# Reading a minibinder's interface with a fungal EthD domain protein

We start with an 89-residue minibinder that lays its third helix and the preceding loop against a mostly helical surface. That surface belongs to our target, an EthD domain-containing protein from Sordariomycetes.

The starting binder: SRFEELERRLEGLYEEAEELEAREDLSPEEGAREAKKILKRVQAFAKEAGLDEYNIFADVDLTPEELVLFLRYVSGNFRMLLVQPEPAR

The target: MTYSVLIFTYRKPGTTPEQFRAHYESSHVPLIKEIVGKHFPLSHTRRYIHRTVGKAEGTERNAKSPASVLMGTQADFEYDALAELTFPDVGAFQTFFSIAQQPKNAARIAADEEKFLDRSKTSAVIVGETLVATK

Predicted starting complex, target first:
């Protein structure tokens, strides 16, 4: 039974959605892979909210970078990315997490996050089940 | 509560780490020695809380800047370290 978590991240104030995505892809994920080695999750998926240049109401954070909302409001999509990390089991997740929390590793990860994340807004949640319906 | 007490103690140590990082009169070696004293106190609190079984606060040398970064990272995750989620069925 796989074990998955979702991580919602917000770009650092004063940065653009493209700067956030570029750093997440080019620096942060490679750093995590370097730190945890073989304990990297089976998959680490990032889904970036599609944003345009424009004016939006109902959000201060994204007033100049509205989300392309199909249903709901700008406030529902204040985060810039949703990541999903999938592990073989909870033990694999716990090993990954314990390595990331070692003082030197944590310091490196935090330093990188402060370059592109609003860490005050980062949130994570355990996924209950992943069920797929296909064509 | 146990979490509230630990958070209060960590906040004091975090403030000390920030003050240490801000000092401009220390050599790198002196800074690392002072950072290690603070780290040892964090590890003592973690041991009181039962976290030493995870060996997540290994004895390492940190710069004052690394110590501040570590404490920022851990304080955000501290509740998760004390309360492990149950495995999915």
């Amino acid at each position: 039974m796989t074990y998955s978590v979702l991580i919602f991240t917000y770009r650092k104030p004063g940065t653009t959605p493209e700067q956030f995505r570029a750093h997440y892809e080019s620096s942060h994920v490679p750093l995590i892979k370097e730190i945890v080695g073989k304990h990297f999750p089976l998959s680490h998926t990032r889904r970036y909210i599609h944003r345009t240049v424009g004016k939006a109401e109902g959000t201060e954070r994204n007033a100049k970078s509205p989300a392309s909302v199909l249903m709901g409001t700008q406030a529902d999509f204040e985060y810039d990315a949703l990541a999903e990390l999938t592990f073989p089991d909870v033990g694999a997740f716990q090993t990954f997490f314990s390595i990331a929390q070692q003082p030197k590793n944590a310091a490196r990860i935090a330093a990188d996050e402060e370059k592109f994340l609003d860490r005050s807004k980062t949130s994570a949640v355990i996924v209950g089940e992943t069920l797929v319906a296909t064509k | 509560s146990r979490f509230e007490e630990l958070e209060r103690r960590l906040e004091g140590l975090y403030e000390e780490a920030e003050e240490l990082e801000a000092r401009e009169d220390l050599s790198p070696e002196e800074g690392a020695r002072e950072a290690k004293k603070i780290l040892k106190r964090v590890q003592a609190f973690a041991k009181e809380a039962g976290l030493d079984e995870y060996n997540i606060f290994a004895d390492v040398d940190l710069t004052p800047e690394e110590l501040v970064l570590f404490l920022r990272y851990v304080s955000g995750n501290f509740r998760m370290l004390l309360v492990q989620p149950e495995p999915a069925r």

The binder's loop covers target Gln101, Pro103 and Lys104. Along the binder's helix, Leu69, Phe70 and Tyr73 meet an alanine-rich patch, while Glu66 and Arg72 form salt bridges with target Lys104 and Glu114. Farther along, the helix reaches target Phe93 and Phe97.

All structures and outcomes here come from computation, not experiment. Each variant edits the best binder so far, which we call the incumbent.

## 1. I56A, F70L and R72H

Binder Ile56, in the loop, touches target Gln101. On the helix, Phe70 covers target Pro103 and Ala106, and Arg72 pairs with target Glu114. The prediction for these edits: probably a much worse binder. No reliable pose emerges. Lost packing and a lost salt bridge could both contribute.

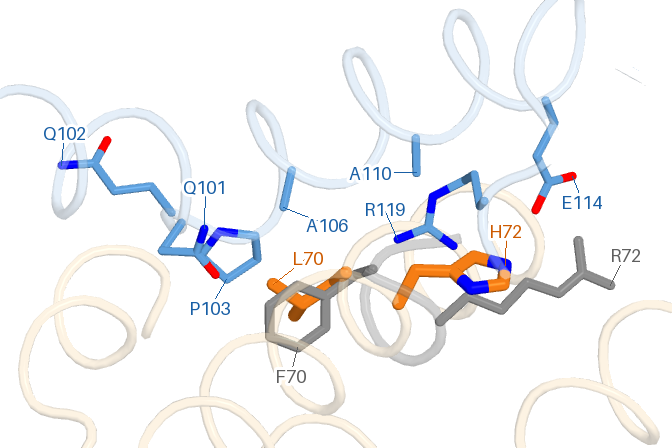
R72H and F70L laid onto the earlier pose near target Pro103, Ala106 and Glu114, with old side chains gray, new ones orange and target residues blue. In every panel, a dashed line is a polar contact in that particular model; the description keeps to bonds found in a majority of the models.

## 2. I56K and E66I

Again we replace Ile56, beside target Gln101, now together with Glu66, which touches target Ala107 and pairs with Lys104. Predicted affinity stands far below the incumbent's. The binder cannot be placed with confidence. Removing an acid and adding a base near a target lysine may be a poor match.

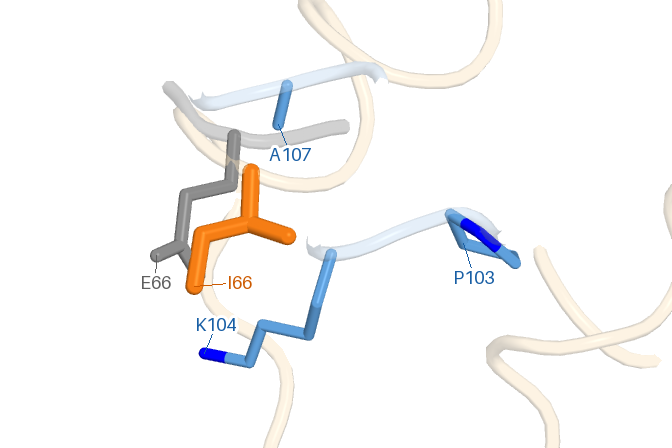
E66I laid onto the earlier pose, beside target Pro103, Lys104 and Ala107.

## 3. V74F, Q84V and P85A

On the third helix, Val74 and Gln84 graze target Gln101 and Gln94, respectively, and Pro85 rests on target Ile126. In the model, these edits appear to improve binding greatly, and we carry all three forward.

Val84 now packs against target Phe93 and Gln94, with a backbone hydrogen bond to the latter, and binder Tyr54 gains target Ser98. Phe74 remains marginal, and Ala85 has no lasting contact. Better nonpolar packing could explain the gain, as could removing a proline from a helix.

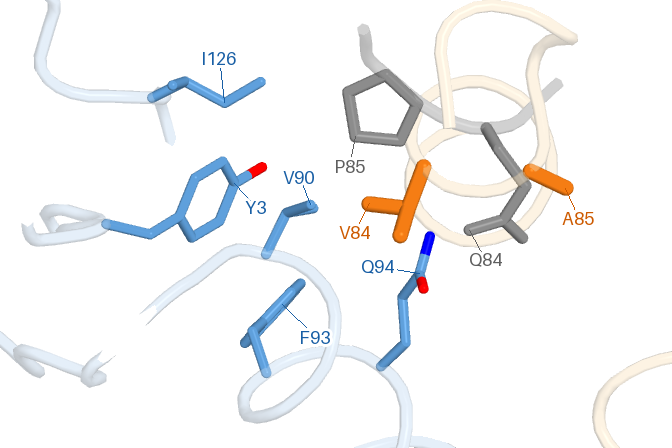
Q84V and P85A near target Phe93, Gln94 and Ile126.

## 4. L69N and N77F

Binder Leu69 covers target Ala107, Ala110 and Ala111, while Asn77 touches target Phe97 and hydrogen-bonds to Arg119. The computed verdict: probably a far weaker binder. There is no trustworthy pose to inspect, but polar asparagine seems ill suited to the alanines, and phenylalanine's side chain cannot keep that hydrogen bond.

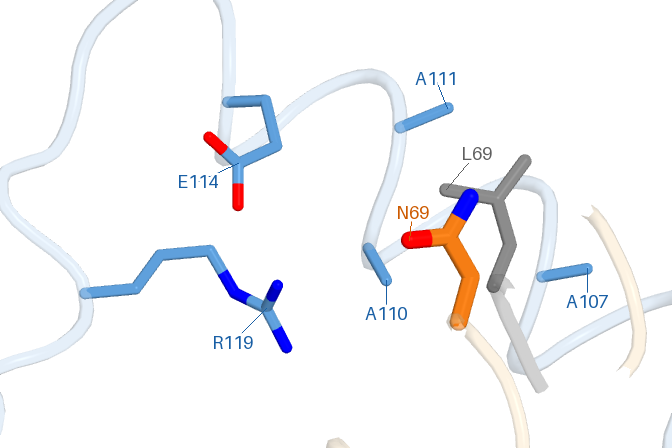
L69N beside target Ala107, Ala110 and Ala111.

## 5. L39F and L69I

Leu39 reaches target Pro103 from the binder's second helix, and Leu69 lies on the alanine patch. Expected affinity falls far below the incumbent's, with no convincing pose. Both replacements are hydrophobic, so shape presumably matters at one position or both.

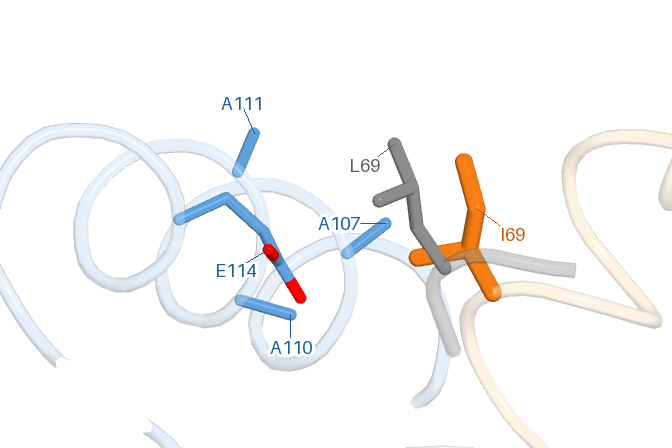
L69I beside target Ala107, Ala110, Ala111 and Glu114.

## 6. L39I, I56F and Y73W

Binder Leu39 and Ile56 touch target Pro103 and Gln101, respectively. Binder Tyr73 spans target Gln101, Ala106, Ile109, Ala110 and Glu113. These edits appear to impair modelled binding severely.

Ile39 loses its contact, and Phe56 keeps its partner. Trp73 shifts toward target Phe97 and Ala100, leaving Ile109, Ala110 and Glu113, while binder Arg72 approaches target Arg119. Uncovered surface and charge repulsion are both plausible costs.

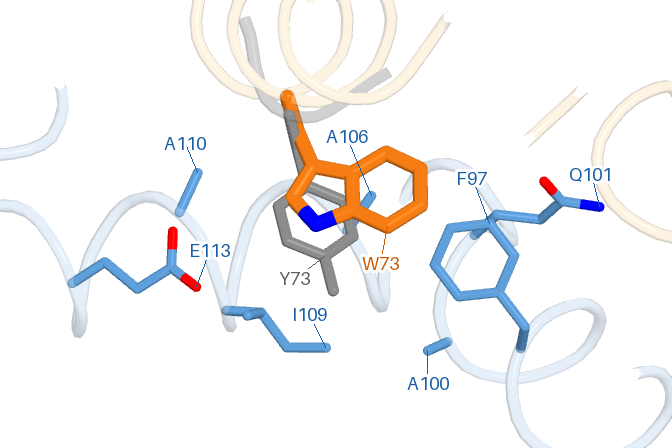
Y73W among target Phe97, Ala100, Gln101, Ala106 and Ile109.

## 7. L39I and E66I

Here we change Leu39, over target Pro103, and Glu66, the partner of target Lys104. Our prediction reads: probably a much poorer binder. No dependable pose is found. Both variants containing E66I fare badly, which suggests the salt bridge matters, although neither isolates it.

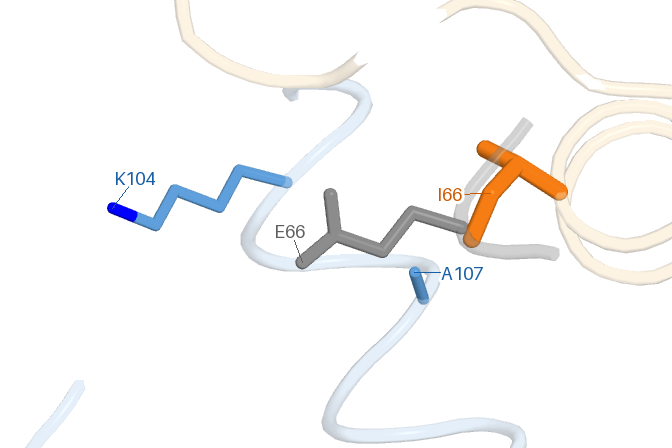
E66I next to target Lys104 and Ala107.

## 8. L81R

Leu81, on the binder's third helix, lies against target Phe97 and Gln101. Computed affinity after this edit stands far below the incumbent's.

Arginine keeps both neighbours and even hydrogen-bonds to Gln101, while binder Tyr73 loses target Ala110. The likely lesson is that a new hydrogen bond need not repay the cost of partly burying a charge where leucine sat.

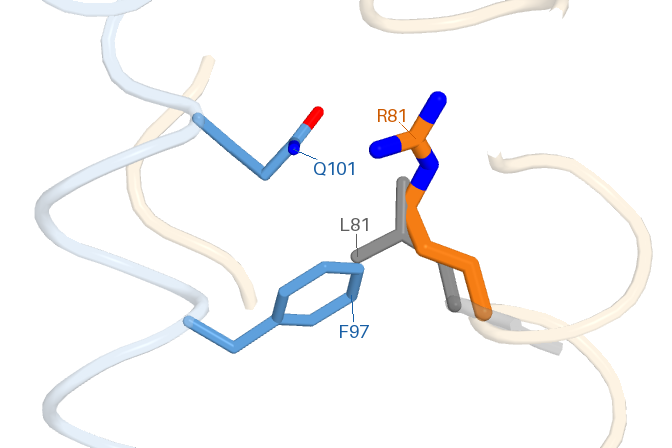
L81R against target Phe97 and Gln101.

## 9. Y54A, I56E and F70R

In the loop, Tyr54 touches target Ser98 and hydrogen-bonds to Gln94, and Ile56 meets target Gln101. Binder Phe70 covers target Pro103 and Ala106. The edits appear to weaken predicted binding sharply. The pose is uncertain, but removing a ring and putting charges at nonpolar positions would be expected to undermine packing.

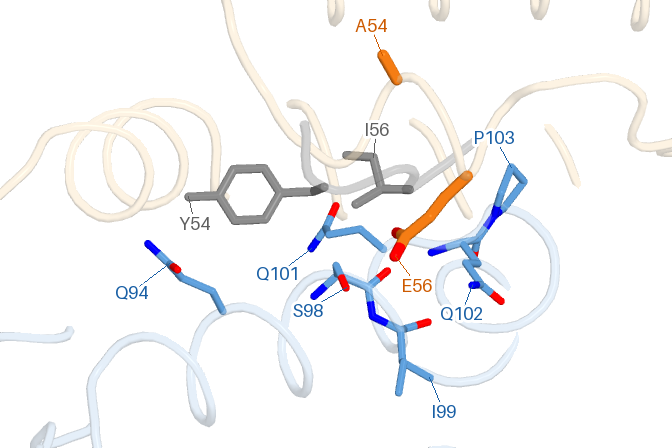
I56E and Y54A laid onto the earlier pose, near target Gln94, Ser98 and Gln101.

## 10. F70Y, Y73F and N77A

Following the binder's helix, Phe70 meets target Pro103 and Ala106, Tyr73 stretches from target Gln101 to Glu113, and Asn77 contacts target Phe97 and Arg119. The forecast: probably a far worse binder.

Tyr70 keeps its partners, but Phe73 drops target Ala110 and Glu113, and Ala77 loses the hydrogen bond to target Arg119. Binder Arg72 also stops packing against target Glu114 and nears Arg119. The polar groups we removed may help position this helix.

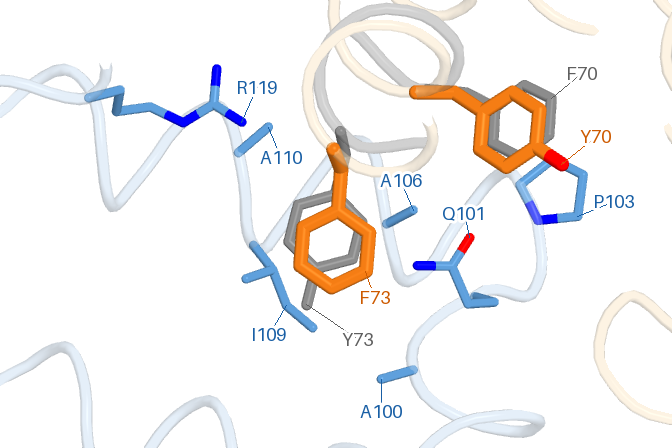
Y73F and F70Y near target Gln101, Pro103, Ala106 and Ile109.

## 11. R72H and L81W

Binder Arg72 pairs with target Glu114, and Leu81 rests on target Phe97 and Gln101. Modelled affinity ends up far beneath the incumbent's.

His72 trades the salt bridge for a hydrogen bond to target Arg119. Trp81 additionally reaches target Ser98, while binder Tyr54 and Ile56 lose their packing on target Ser98 and Gln101. The larger ring may crowd the loop, compounding the lost charge pair.

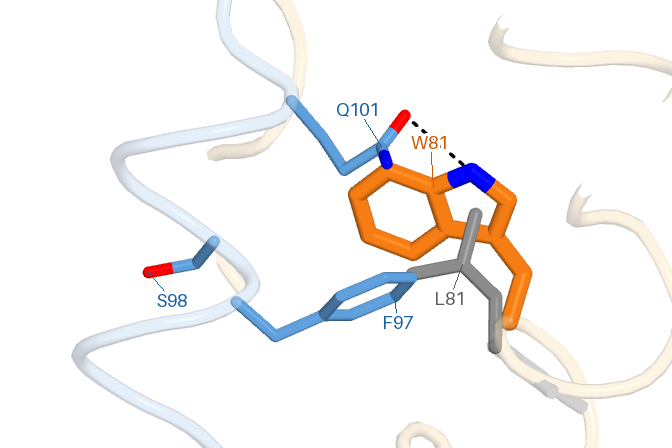
L81W beside target Phe97, Ser98 and Gln101.

## 12. P87Q

Pro87 sits near the end of the binder's third helix, with no persistent target contact. P87Q appears to strengthen predicted binding greatly, and this variant becomes the incumbent.

Gln87 packs against target Tyr3 and hydrogen-bonds to it. Binder Met80 regains target Phe93, although Val84 loses its backbone bond to target Gln94. Here the credit belongs to one edit, probably through glutamine's polar reach and perhaps through relief of proline's backbone constraint.

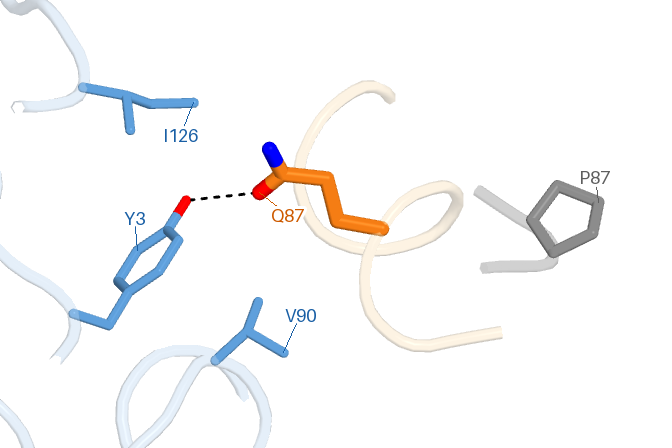
P87Q with the old binder laid onto the new pose, near target Tyr3, Val90 and Ile126.

## 13. Y54F and N55P

Back in the loop, Tyr54 lies on target Gln94, Phe97 and Ser98, and Asn55 touches target Ser98 and Gln102. The computed verdict: probably a neutral change, so the incumbent stays.

Phe54 keeps the same neighbours, suggesting that the ring does the packing. Pro55 makes a backbone hydrogen bond with target Gln102, perhaps offsetting contacts lost elsewhere with target Ala100 and Phe93.

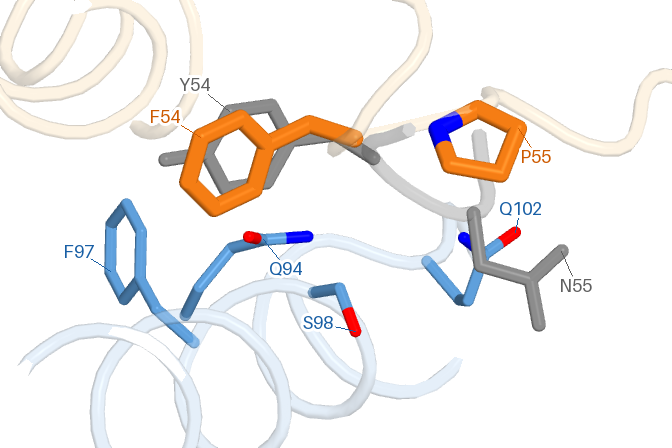
Y54F and N55P beside target Gln94, Phe97, Ser98 and Gln102.

## 14. I56Y and V83M

Binder Ile56 contacts target Gln101, while Val83, on the helix, only brushes target Ile126. Predicted affinity stands about level with the incumbent's, and neither edit is kept.

Tyr56 moves to target Gln102, and Met83 stays peripheral. Binder Phe57 gains target Pro103, Tyr54 swaps target Gln94 and Phe97 for Gln101, and Arg72 loses packing on target Glu114. Gains and losses seem to cancel.

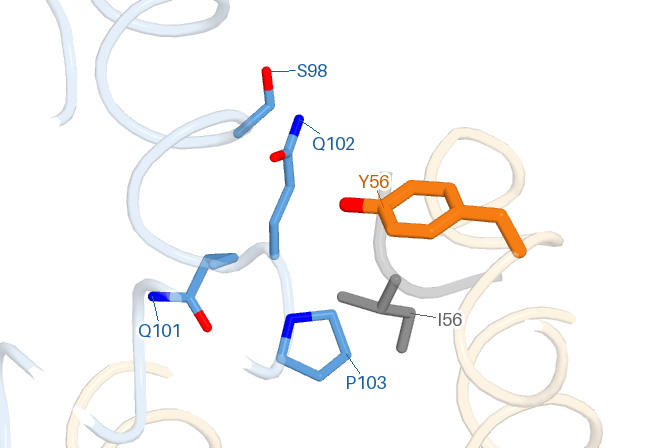
I56Y with the old binder laid onto the new pose, near target Gln101, Gln102 and Pro103.

## 15. F57N and D61Y

Both positions are in the binder's loop. Phe57 has no stable target contact, and Asp61 makes a backbone hydrogen bond with target Lys104. The pair appears to improve computed binding, and both edits go forward.

Tyr61 keeps that bond. Binder Asn57, Tyr54 and Asn55 all gain backbone hydrogen bonds with target Gln102, and Ile56 reaches target Pro103. The loop seems to settle into a better fit, though this variant alone cannot tell us which edit is responsible.

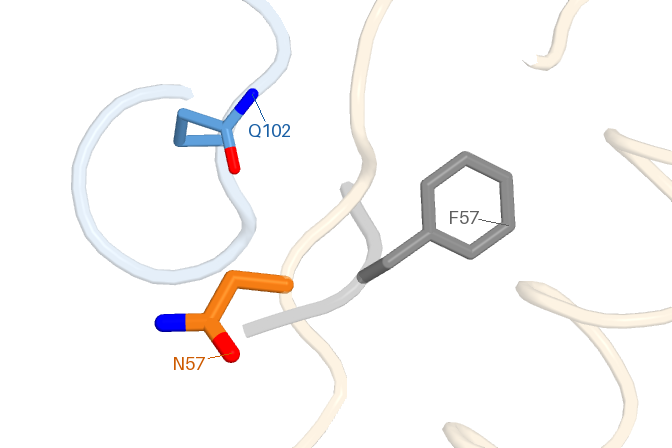
F57N beside target Gln102.

## 16. L69M and V84L

Binder Leu69 covers the alanine patch, and Val84 meets target Phe93 and Gln94. The prediction for these longer side chains: probably a much worse binder.

Met69 extends to target Glu114. Leu84 packs against target Phe93 and Phe97, with a backbone bond to Gln94. But binder Gln87 and Ala88 lose their packing on target Tyr3 and Val90, so the extra length may push the helix end away.

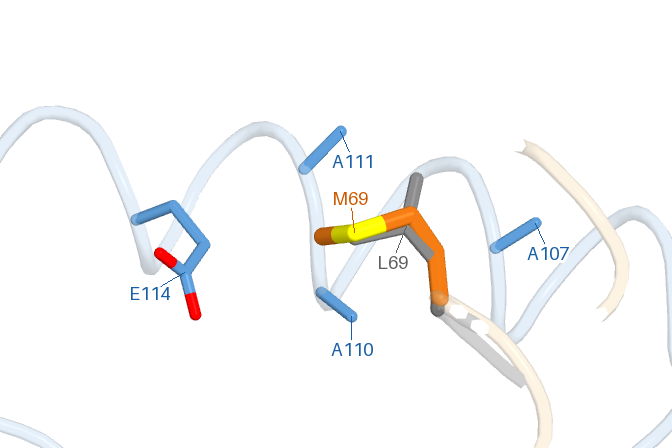
L69M against target Ala107, Ala110, Ala111 and Glu114.

## 17. E53G and Y61D

In the binder's loop, Glu53 skims target Gln94 and Ser98, and Tyr61 has its backbone bond with target Lys104. Expected affinity stays roughly level, and we keep the incumbent.

Gly53 still skims target Gln94, and Asp61 retains the bond. Since restoring aspartate shows no evident cost here, F57N looks the likelier source of the gain in variant 15.

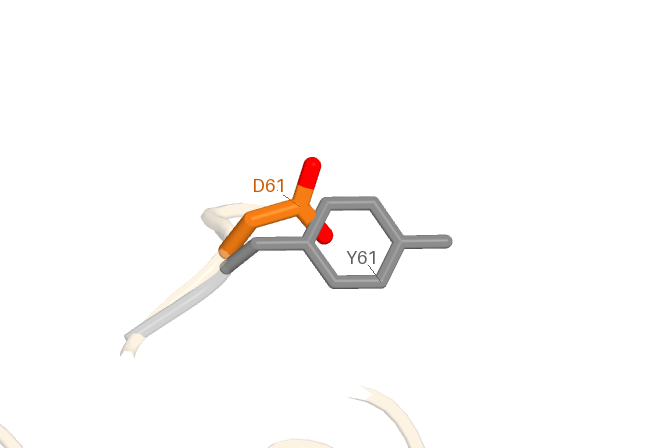
Y61D, with no target residue near enough to be drawn.

## 18. Y54F, N55L and F70A

Binder Tyr54 packs against target Gln94, Phe97 and Ser98 and, like Asn55, has a backbone bond with target Gln102. Binder Phe70 covers target Pro103 and Ala106. These edits appear to impair binding in the model.

Phe54 keeps its packing but loses its backbone bonds, Leu55 disengages, and Ala70 no longer reaches target Ala106. Because Y54F is tolerated in variant 13, suspicion falls more on its companions.

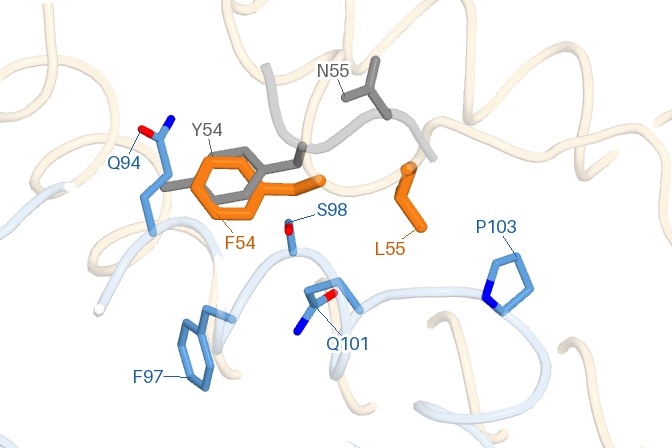
Y54F and N55L near target Gln94, Phe97 and Ser98.

## 19. E19R and N57D

Glu19, on the binder's first helix, has no regular target contact, while Asn57 makes a backbone bond with target Gln102. The computed verdict: probably a neutral change, leaving the incumbent in place. Arg19 stays out of the interface and Asp57 keeps the bond, so either small polar residue seems to suit position 57.

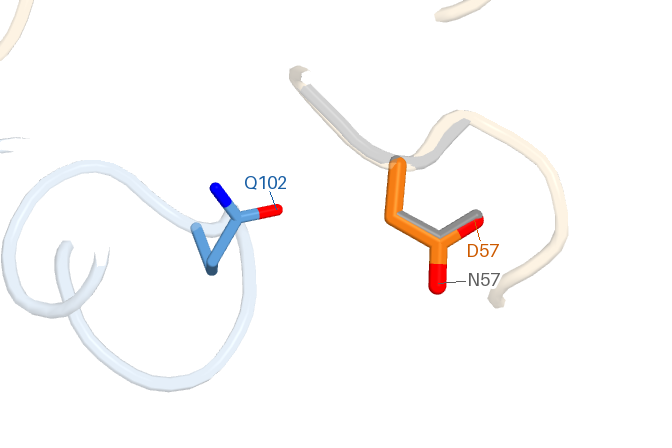
N57D beside target Gln102.

## What this target wants from a binder

The best design is variant 15, predicted to bind far better than the start. It carries F57N, D61Y, V74F, Q84V, P85A and P87Q, and its interface is modelled with confidence.

Its sequence: SRFEELERRLEGLYEEAEELEAREDLSPEEGAREAKKILKRVQAFAKEAGLDEYNINADVYLTPEELVLFLRYFSGNFRMLLVVAEQAR

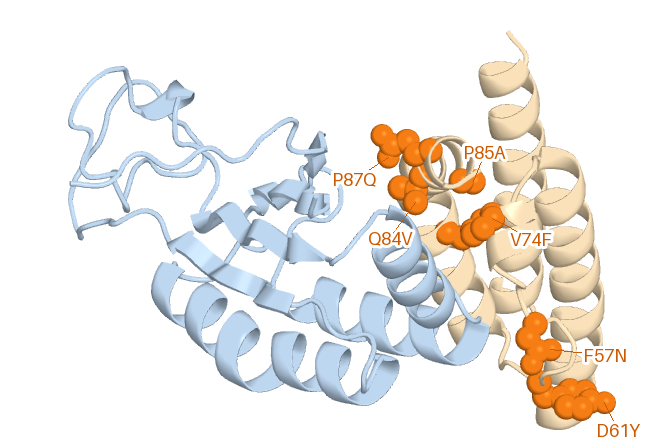
The final complex, with the target pale blue, the binder pale orange and side chains that differ from the start as orange spheres.

At the centre, the predictions favor closely fitted nonpolar and aromatic side chains: binder Leu69 on the alanine patch, Leu39 and Phe70 over target Pro103, Tyr73 reaching target Ile109 and Glu113, and Leu81 against target Phe97. They also favor keeping binder Asn77, along with Glu66 and Arg72 opposite target Lys104 and Glu114. Of these positions, only 81 is tested alone.

At the helix end, they favor a compact valine at 84, no proline at 85 and, most clearly, glutamine at 87 to meet target Tyr3. In the loop, they favor an aromatic ring at 54 and a small polar residue at 57, with backbone bonds to target Gln102. Binder positions 19, 53, 61 and 83 look tolerant.

The predictions argue against putting charge into nonpolar contacts, giving up the salt bridges, or reshaping the central side chains, where even variants with conservative edits fare badly.